Mutating a nanobody against the YcgL domain protein ECA2367

The nanobody covered a surface of the YcgL domain-containing protein ECA2367 made of two helices, a strand and a proline-rich loop, with nonpolar side chains flanked by charged ones. Every structure and binding outcome here was computed, not measured.

Target: MFCVIYRSVKRDQTYLYVEKKDDFSRVPEELMKSFGAPQLAMVLPLNGRKKLANADIEKVKLALQEQGFYLQVPPPVESLLTTPV

Starting nanobody: QVQLVESGGGSVQAGGSLRLSCAASGNIRVLESMGWFRQGPGKEREGVASISIDDGSTYYTDSVKGRFTISQDNAKNTIYLQMNSLKPEDTAMYFCAGSSASLYYSLEALFYFYWGRGTQVTVSS

The predicted pose of the binder on its target:
């Protein structure tokens, strides 16, 4: 299984994974409008790979199989501020 | 396929409480987060609350903080919205939504790919 990873020009640290280069037919149209013109970042084989830098590889595989894309967005900084003592 | 079914809507007086439920079925392992959205009369749909399924982190829109609580029951694949101290402004159709994106703090409908049909909540003065 392969994925092709595109970077968003409109949204920082936002990546779109698809199964086939230049095939966004399974990606919601409104998401593509918000994502902007996709910039090719990487082509990766997923079989035999143990981890991805910023994504759970099994979640990526499941999303590609179920809906044909995987969206990666950055975590919000605010969620890191509350540390109970 | 992922199916989301809401329940628990109804009519209450201002100051009252309601508890909404959303049961998820189908290929639910794809979901990374779930949430609640609402659409009032003549308004755009807005995010209310979200929960990360894996770690239980929650987020709320400012107008419901301290009044609404999102929670999950992993054994039943169900999320809840406990709505306390309800106001007439909370009157809306409430939708359950699910995302397979790696989301944290996101109440943008754009990032939710699975939707229920909605349940009506009406709060009278």
């Amino acid at each position: 299984m392969f994925c092709v990873i595109y970077r968003s020009v409109k949204r920082d640290q936002t990546y779109l994974y698809v199964e086939k280069k230049d095939d966004f037919s399974r990606v919601p149209e409104e998401l593509m409008k918000s994502f902007g013109a996709p910039q090719l970042a990487m082509v990766l084989p997923l079989n035999g790979r143990k981890k991805l830098a910023n994504a759970d590889i099994e979640k990526v595989k499941l999303a590609l199989q179920e809906q044909g894309f995987y969206l990666q967005v950055p975590p919000p900084v605010e969620s890191l501020l509350t540390t109970p003592v | 396929q992922v199916q989301l079914v809401e329940s628990g809507g109804g009519s209450v007086q201002a100051g009252g409480s309601l508890r909404l439920s959303c049961a998820a079925s189908g290929n639910i392992r794809v979901l990374e987060s779930m949430g609640w959205f609402r659409q009032g009369p003549g308004k755009e749909r807005e995010g209310v609350a979200s929960i990360s399924i894996d770690d239980g982190s929650t987020y709320y829109t400012d107008s419901v903080k301290g009044r609404f609580t999102i929670s999950q029951d992993n054994a039943k694949n169900t999320i809840y919205l406990q709505m306390n101290s309800l106001k007439p402004e909370d009157t809306a159709m409430y939708f359950c939504a699910g995302s397979s994106a790696s989301l944290y703090y996101s109440l943008e409908a754009l990032f939710y790919f699975y939707w229920g049909r909605g349940t009506q909540v009406t709060v009278s003065s």

Numbering is sequential along each chain, not by an antibody scheme. Mutated residues are the nanobody's, and the partners they touch are the target's. Each design was built on and compared with the working design, the best so far.

1. Aspartate went in place of Tyr105, which lay against Pro76, and tyrosine in place of Phe113, which touched Leu31 and Phe69. Bottom line on this pair: much poorer predicted binding. No reliable pose emerged. A hydroxyl may have suited that nonpolar patch badly, or aspartate may have been repelled by the target's Glu78.

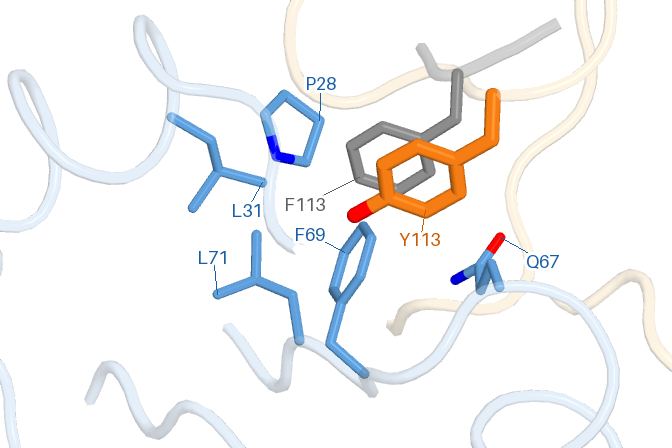
Tyrosine in place of Phe113 near Leu31 and Phe69, with the old side chain gray, the new one orange and target residues blue. Dashes in these pictures mark polar contacts in a single prediction; the text counts only contacts that most of the models share.

2. Next came isoleucine in place of Tyr105, beside Pro76, and serine in place of Tyr114, which hydrogen-bonded to Gln67. All told, this variant was predicted to bind far more weakly. It had no dependable placement, perhaps because two broad rings were lost together.

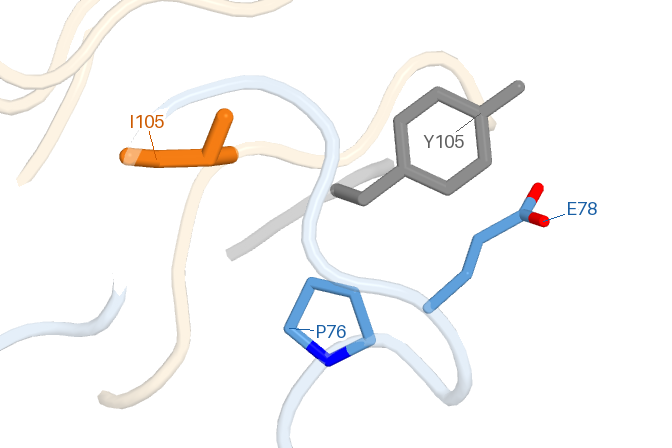
Isoleucine in place of Tyr105, with Pro76 and Glu78.

3. This design had aspartate in place of Glu32 (CDR1), which touched Lys59 and hydrogen-bonded to Tyr70, and asparagine in place of Ser102 (CDR3), which bonded to the backbone of Leu71 and Val73. Versus the working design, it was probably the weaker binder. Its pose was uncertain, leaving the cause unclear.

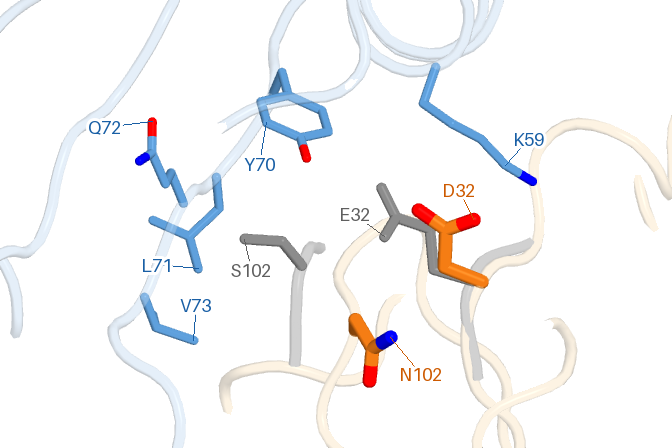
Aspartate in place of Glu32 and asparagine in place of Ser102, overlaid on the earlier pose near Lys59, Tyr70 and Val73.

4. Asparagine in place of Ser102, the backbone-bonding residue, was paired with valine in place of Leu110, which rested on Glu30 and Leu31. With these, predicted affinity rose, and both were kept. Val110 also reached Ser34, while Asn102 only grazed Val73. A snugger fit of valine against the helix may have outweighed the lost hydrogen bonds.

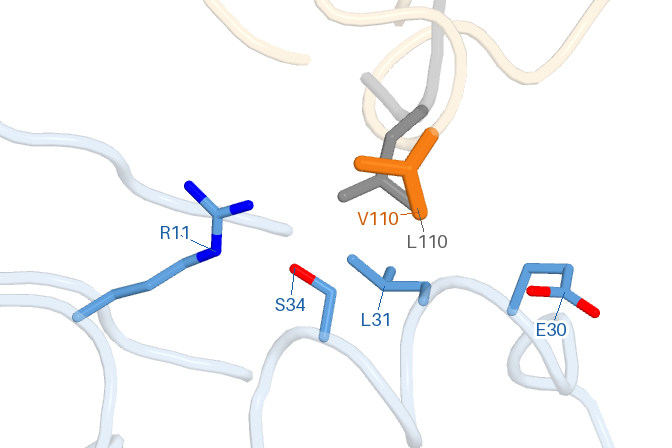
Valine in place of Leu110, with Glu30, Leu31 and Ser34.

5. Arginine went in place of Glu108, the salt-bridge partner of Arg11, and isoleucine in place of Val110, against Glu30, Leu31 and Ser34. Re: this pair, the modelled binding was far looser. No convincing complex formed. Facing Arg11 with another positive charge seemed the likelier cause.

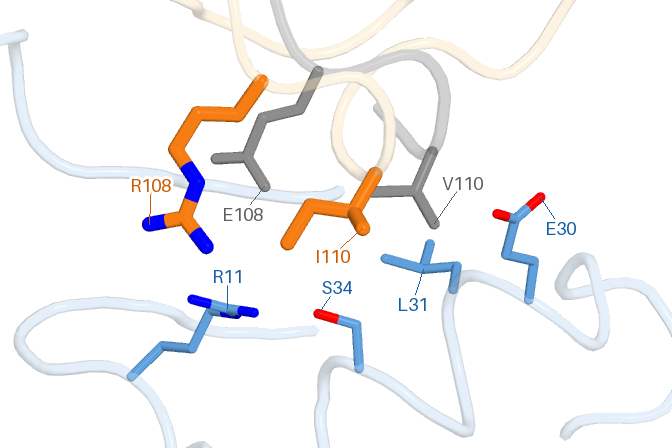
Arginine in place of Glu108 and isoleucine in place of Val110, near Arg11 and Leu31.

6. Here tyrosine stood in place of Glu32, by Lys59 and Tyr70, and glutamate in place of Phe111, which nestled among Arg11, Leu31, Leu71 and Val73. Bottom line: much poorer computed binding. The pose was unresolved, plausibly because burying a carboxylate among nonpolar groups is costly.

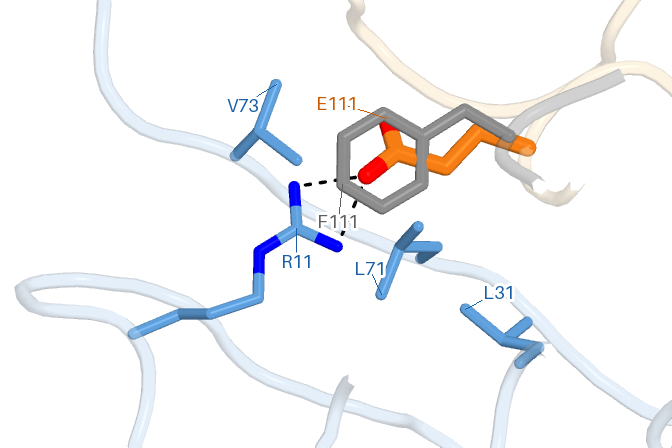
Glutamate in place of Phe111, with Arg11, Leu31, Leu71 and Val73.

7. Aspartate in place of Glu32, by Lys59 and Tyr70, came with arginine in place of Tyr105, on Pro76. All told, the variant was predicted to bind more strongly, and it became the working design. Asp32 traded the Tyr70 bond for a salt bridge to Lys59, while Arg105 kept Pro76 and bridged to Glu78. Either charge pair could have helped. Asp32 and Asn102 had fared poorly together in design 3, so their context evidently mattered.

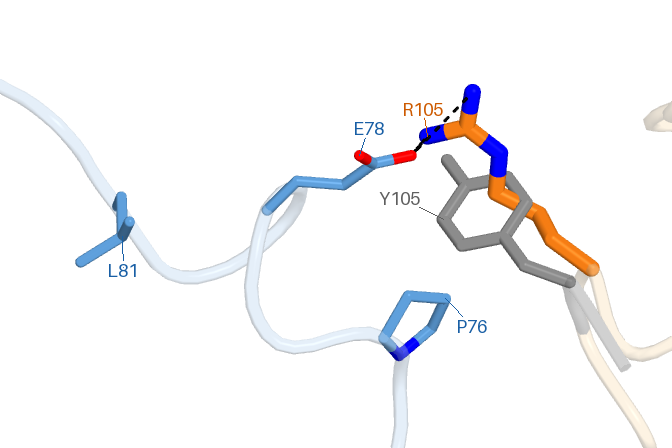
Arginine in place of Tyr105, with Pro76 and Glu78.

8. Tyrosine went in place of Val30, which sat against Leu62, Ala63 and Glu66, and asparagine in place of Tyr114, bonded to Gln67. Versus the working design, this was probably a far weaker binder. It found no settled position. Tyrosine may have crowded the helix, or asparagine may have covered too little of it.

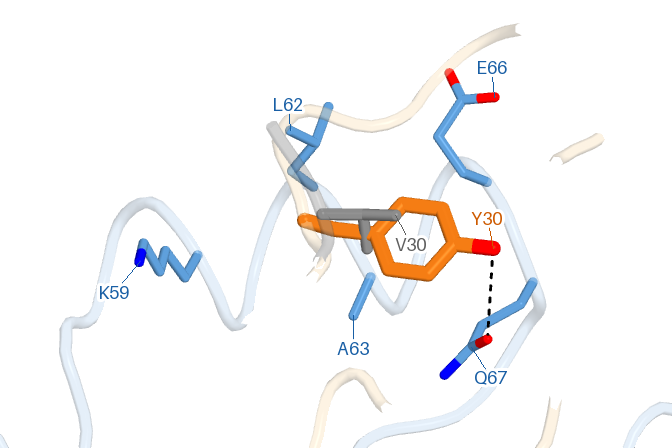
Tyrosine in place of Val30, with Leu62, Ala63 and Glu66.

9. The mutations were leucine in place of Tyr104, which lay along Val73 through Pro76, and isoleucine in place of Phe113, on Leu31, Phe69 and Leu71. With these aboard, expected affinity fell sharply. No trustworthy pose resulted, suggesting that hydrophobicity alone could not replace a flat ring at one or both sites.

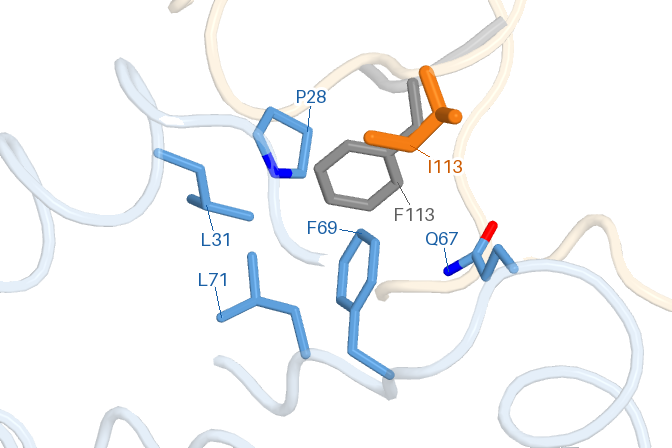
Isoleucine in place of Phe113, with Leu31, Phe69 and Leu71.

10. Glutamate in place of Tyr104, along the proline-rich loop, accompanied tyrosine in place of Phe111, amid Arg11, Leu31, Leu71 and Val73. Re: this combination, predicted binding was looser. Glu104 touched only Pro76, and Tyr111 gained a hydrogen bond to Arg11 but lost Val73. The new bond apparently did not repay the lost packing.

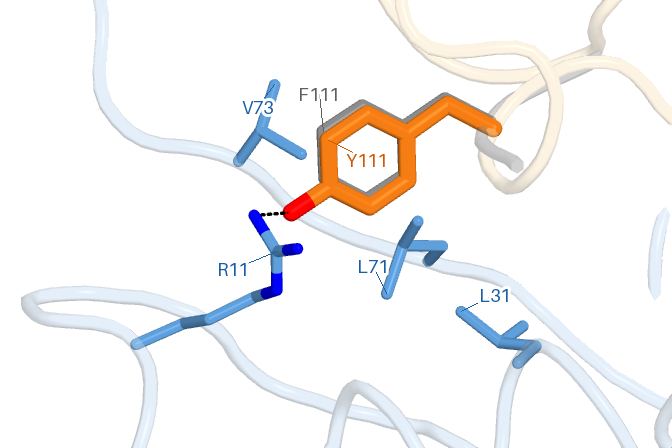
Tyrosine in place of Phe111, with Arg11, Leu31, Leu71 and Val73.

11. Arginine went in place of Ser52, a CDR2 residue without steady target contact, and phenylalanine in place of Tyr114, bonded to Gln67. Bottom line: improved predicted binding, and both were carried forward. Phe114 lay against Glu66 and Gln67, while Arg52 made no lasting contact. Elsewhere, the nanobody's Leu31 regained a backbone bond to Lys59, and Tyr104 lost Val73. Ring packing may have mattered more than the hydroxyl, though an indirect effect of Arg52 remained possible.

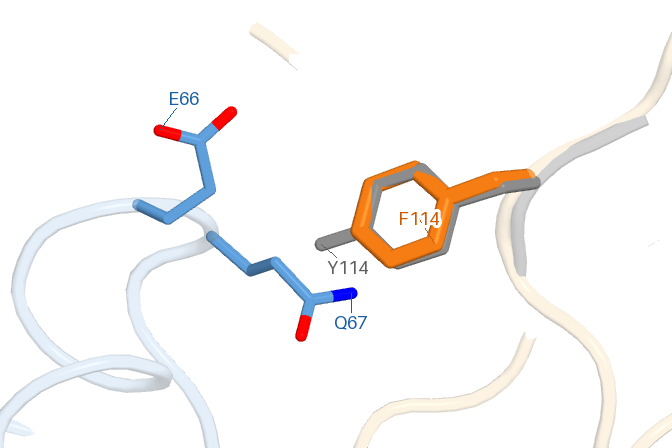
Phenylalanine in place of Tyr114, with Glu66 and Gln67.

12. This design put aspartate in place of Arg29, which touched Leu62 and bonded through its backbone to Lys59, and leucine in place of Glu108, paired with Arg11. All told, it was computed to bind far more weakly. The pose was unreliable. As in design 5, losing the Arg11 salt bridge was a plausible cause.

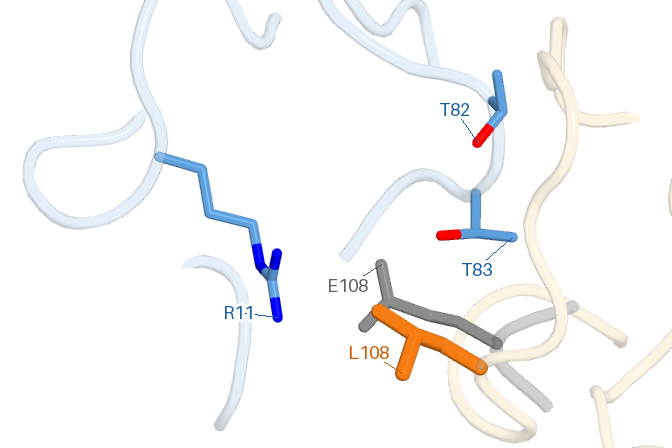
Leucine in place of Glu108, with Arg11, Thr82 and Thr83.

13. Phenylalanine went in place of Leu107, which had no steady target contact, and methionine in place of Phe113, on Leu31, Phe69 and Leu71. Versus the working design, this was predicted to be much the weaker binder. No clear pose appeared. Flexible methionine may have filled the ring's space poorly.

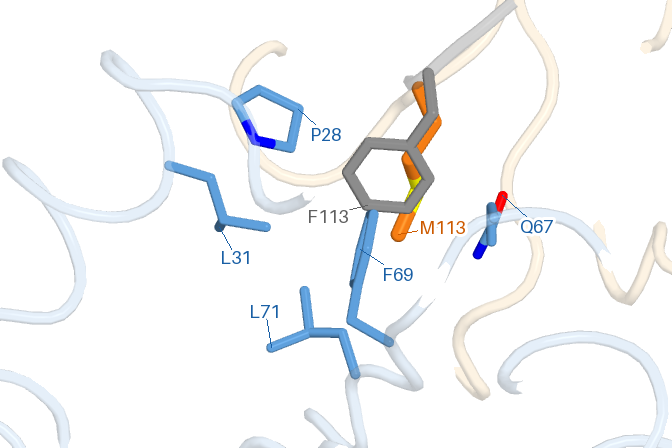
Methionine in place of Phe113, with Leu31, Phe69 and Leu71.

14. Histidine in place of Tyr59, a CDR2 residue with no regular target partner, joined phenylalanine in place of Val110, against Glu30, Leu31 and Ser34. With this pair, modelled affinity dropped steeply. The complex was poorly defined, possibly because a ring was too bulky against that helix.

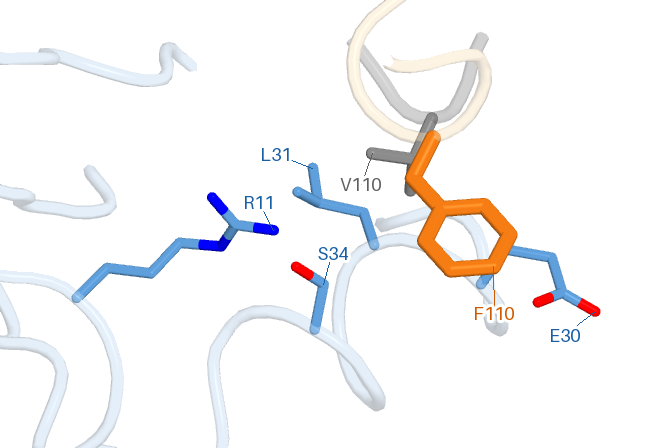
Phenylalanine in place of Val110, with Glu30, Leu31 and Ser34.

15. Asparagine went in place of Tyr104, on Pro75 and Pro76, and valine in place of Phe111, among Arg11, Leu31, Leu71 and Val73. Re: these mutations, the expected grip was looser. Asn104 only brushed Val73, and Val111 kept just Leu71. Asn102 picked up Gln72, but the nanobody's Val2, Arg29 and Val30 lost contacts with Glu66 or Lys59. Shrinking both side chains may have let the binder shift.

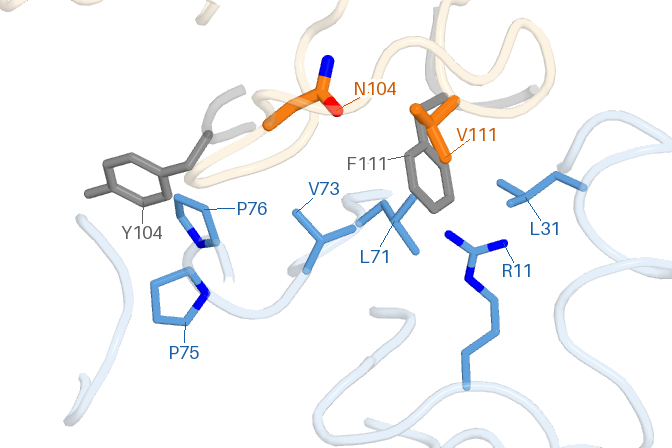
Asparagine in place of Tyr104 and valine in place of Phe111, near Leu71, Val73 and Pro76.

16. Aspartate stood in place of Ser100, which hydrogen-bonded to Gln67, and tyrosine in place of Phe111, between Arg11 and the nonpolar patch. Bottom line: far poorer predicted binding. No credible pose was found. Tyr111 had allowed one in design 10, which cast suspicion on Asp100, although the backgrounds differed.

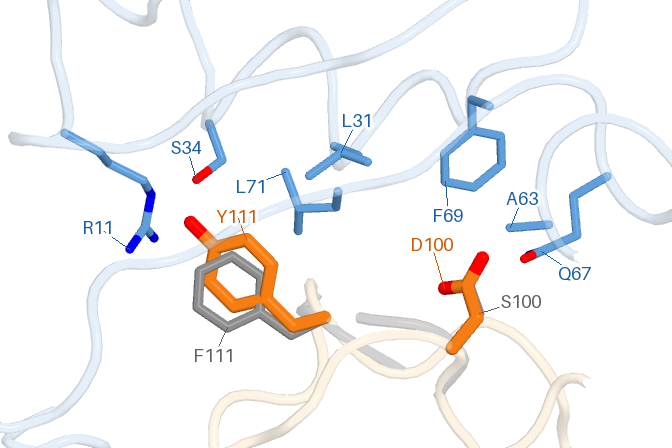
Aspartate in place of Ser100 and tyrosine in place of Phe111, overlaid on the earlier pose near Arg11, Gln67 and Leu71.

The best overall was design 11, carrying Asp32, Arg52, Asn102, Arg105, Val110 and Phe114. It was predicted to bind far better than the starting nanobody, with moderate confidence in the interface. The salt bridges from design 7 were not among its final contacts.

Final nanobody: QVQLVESGGGSVQAGGSLRLSCAASGNIRVLDSMGWFRQGPGKEREGVASIRIDDGSTYYTDSVKGRFTISQDNAKNTIYLQMNSLKPEDTAMYFCAGSSANLYRSLEAVFYFFWGRGTQVTVSS

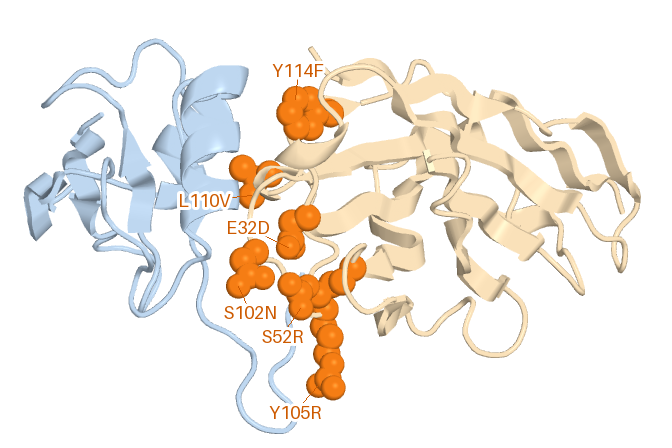
The final complex, with the target pale blue, the nanobody pale orange and side chains that differ from the start as orange spheres.

Mutations came in pairs, so preferences at single positions are inferences. The predictions favored phenylalanines at nanobody positions 111 and 113 over the target's Leu31, Phe69, Leu71 and Val73, tyrosine at 104 along the prolines, and glutamate at 108 facing Arg11. They favored compact valines at 30 and 110 against the helices, and serine at 100 and phenylalanine at 114 beside Gln67, with CDR1 backbone bonds to Lys59. Aspartate at 32 and arginine at 105 were supported more tentatively. The changes to avoid, by these predictions, were swapping the rings at 104, 111, 113 or 114 for smaller or charged groups, adding hydroxyls at 111 or 113, putting rings at 30 or 110, and removing the acid at 108.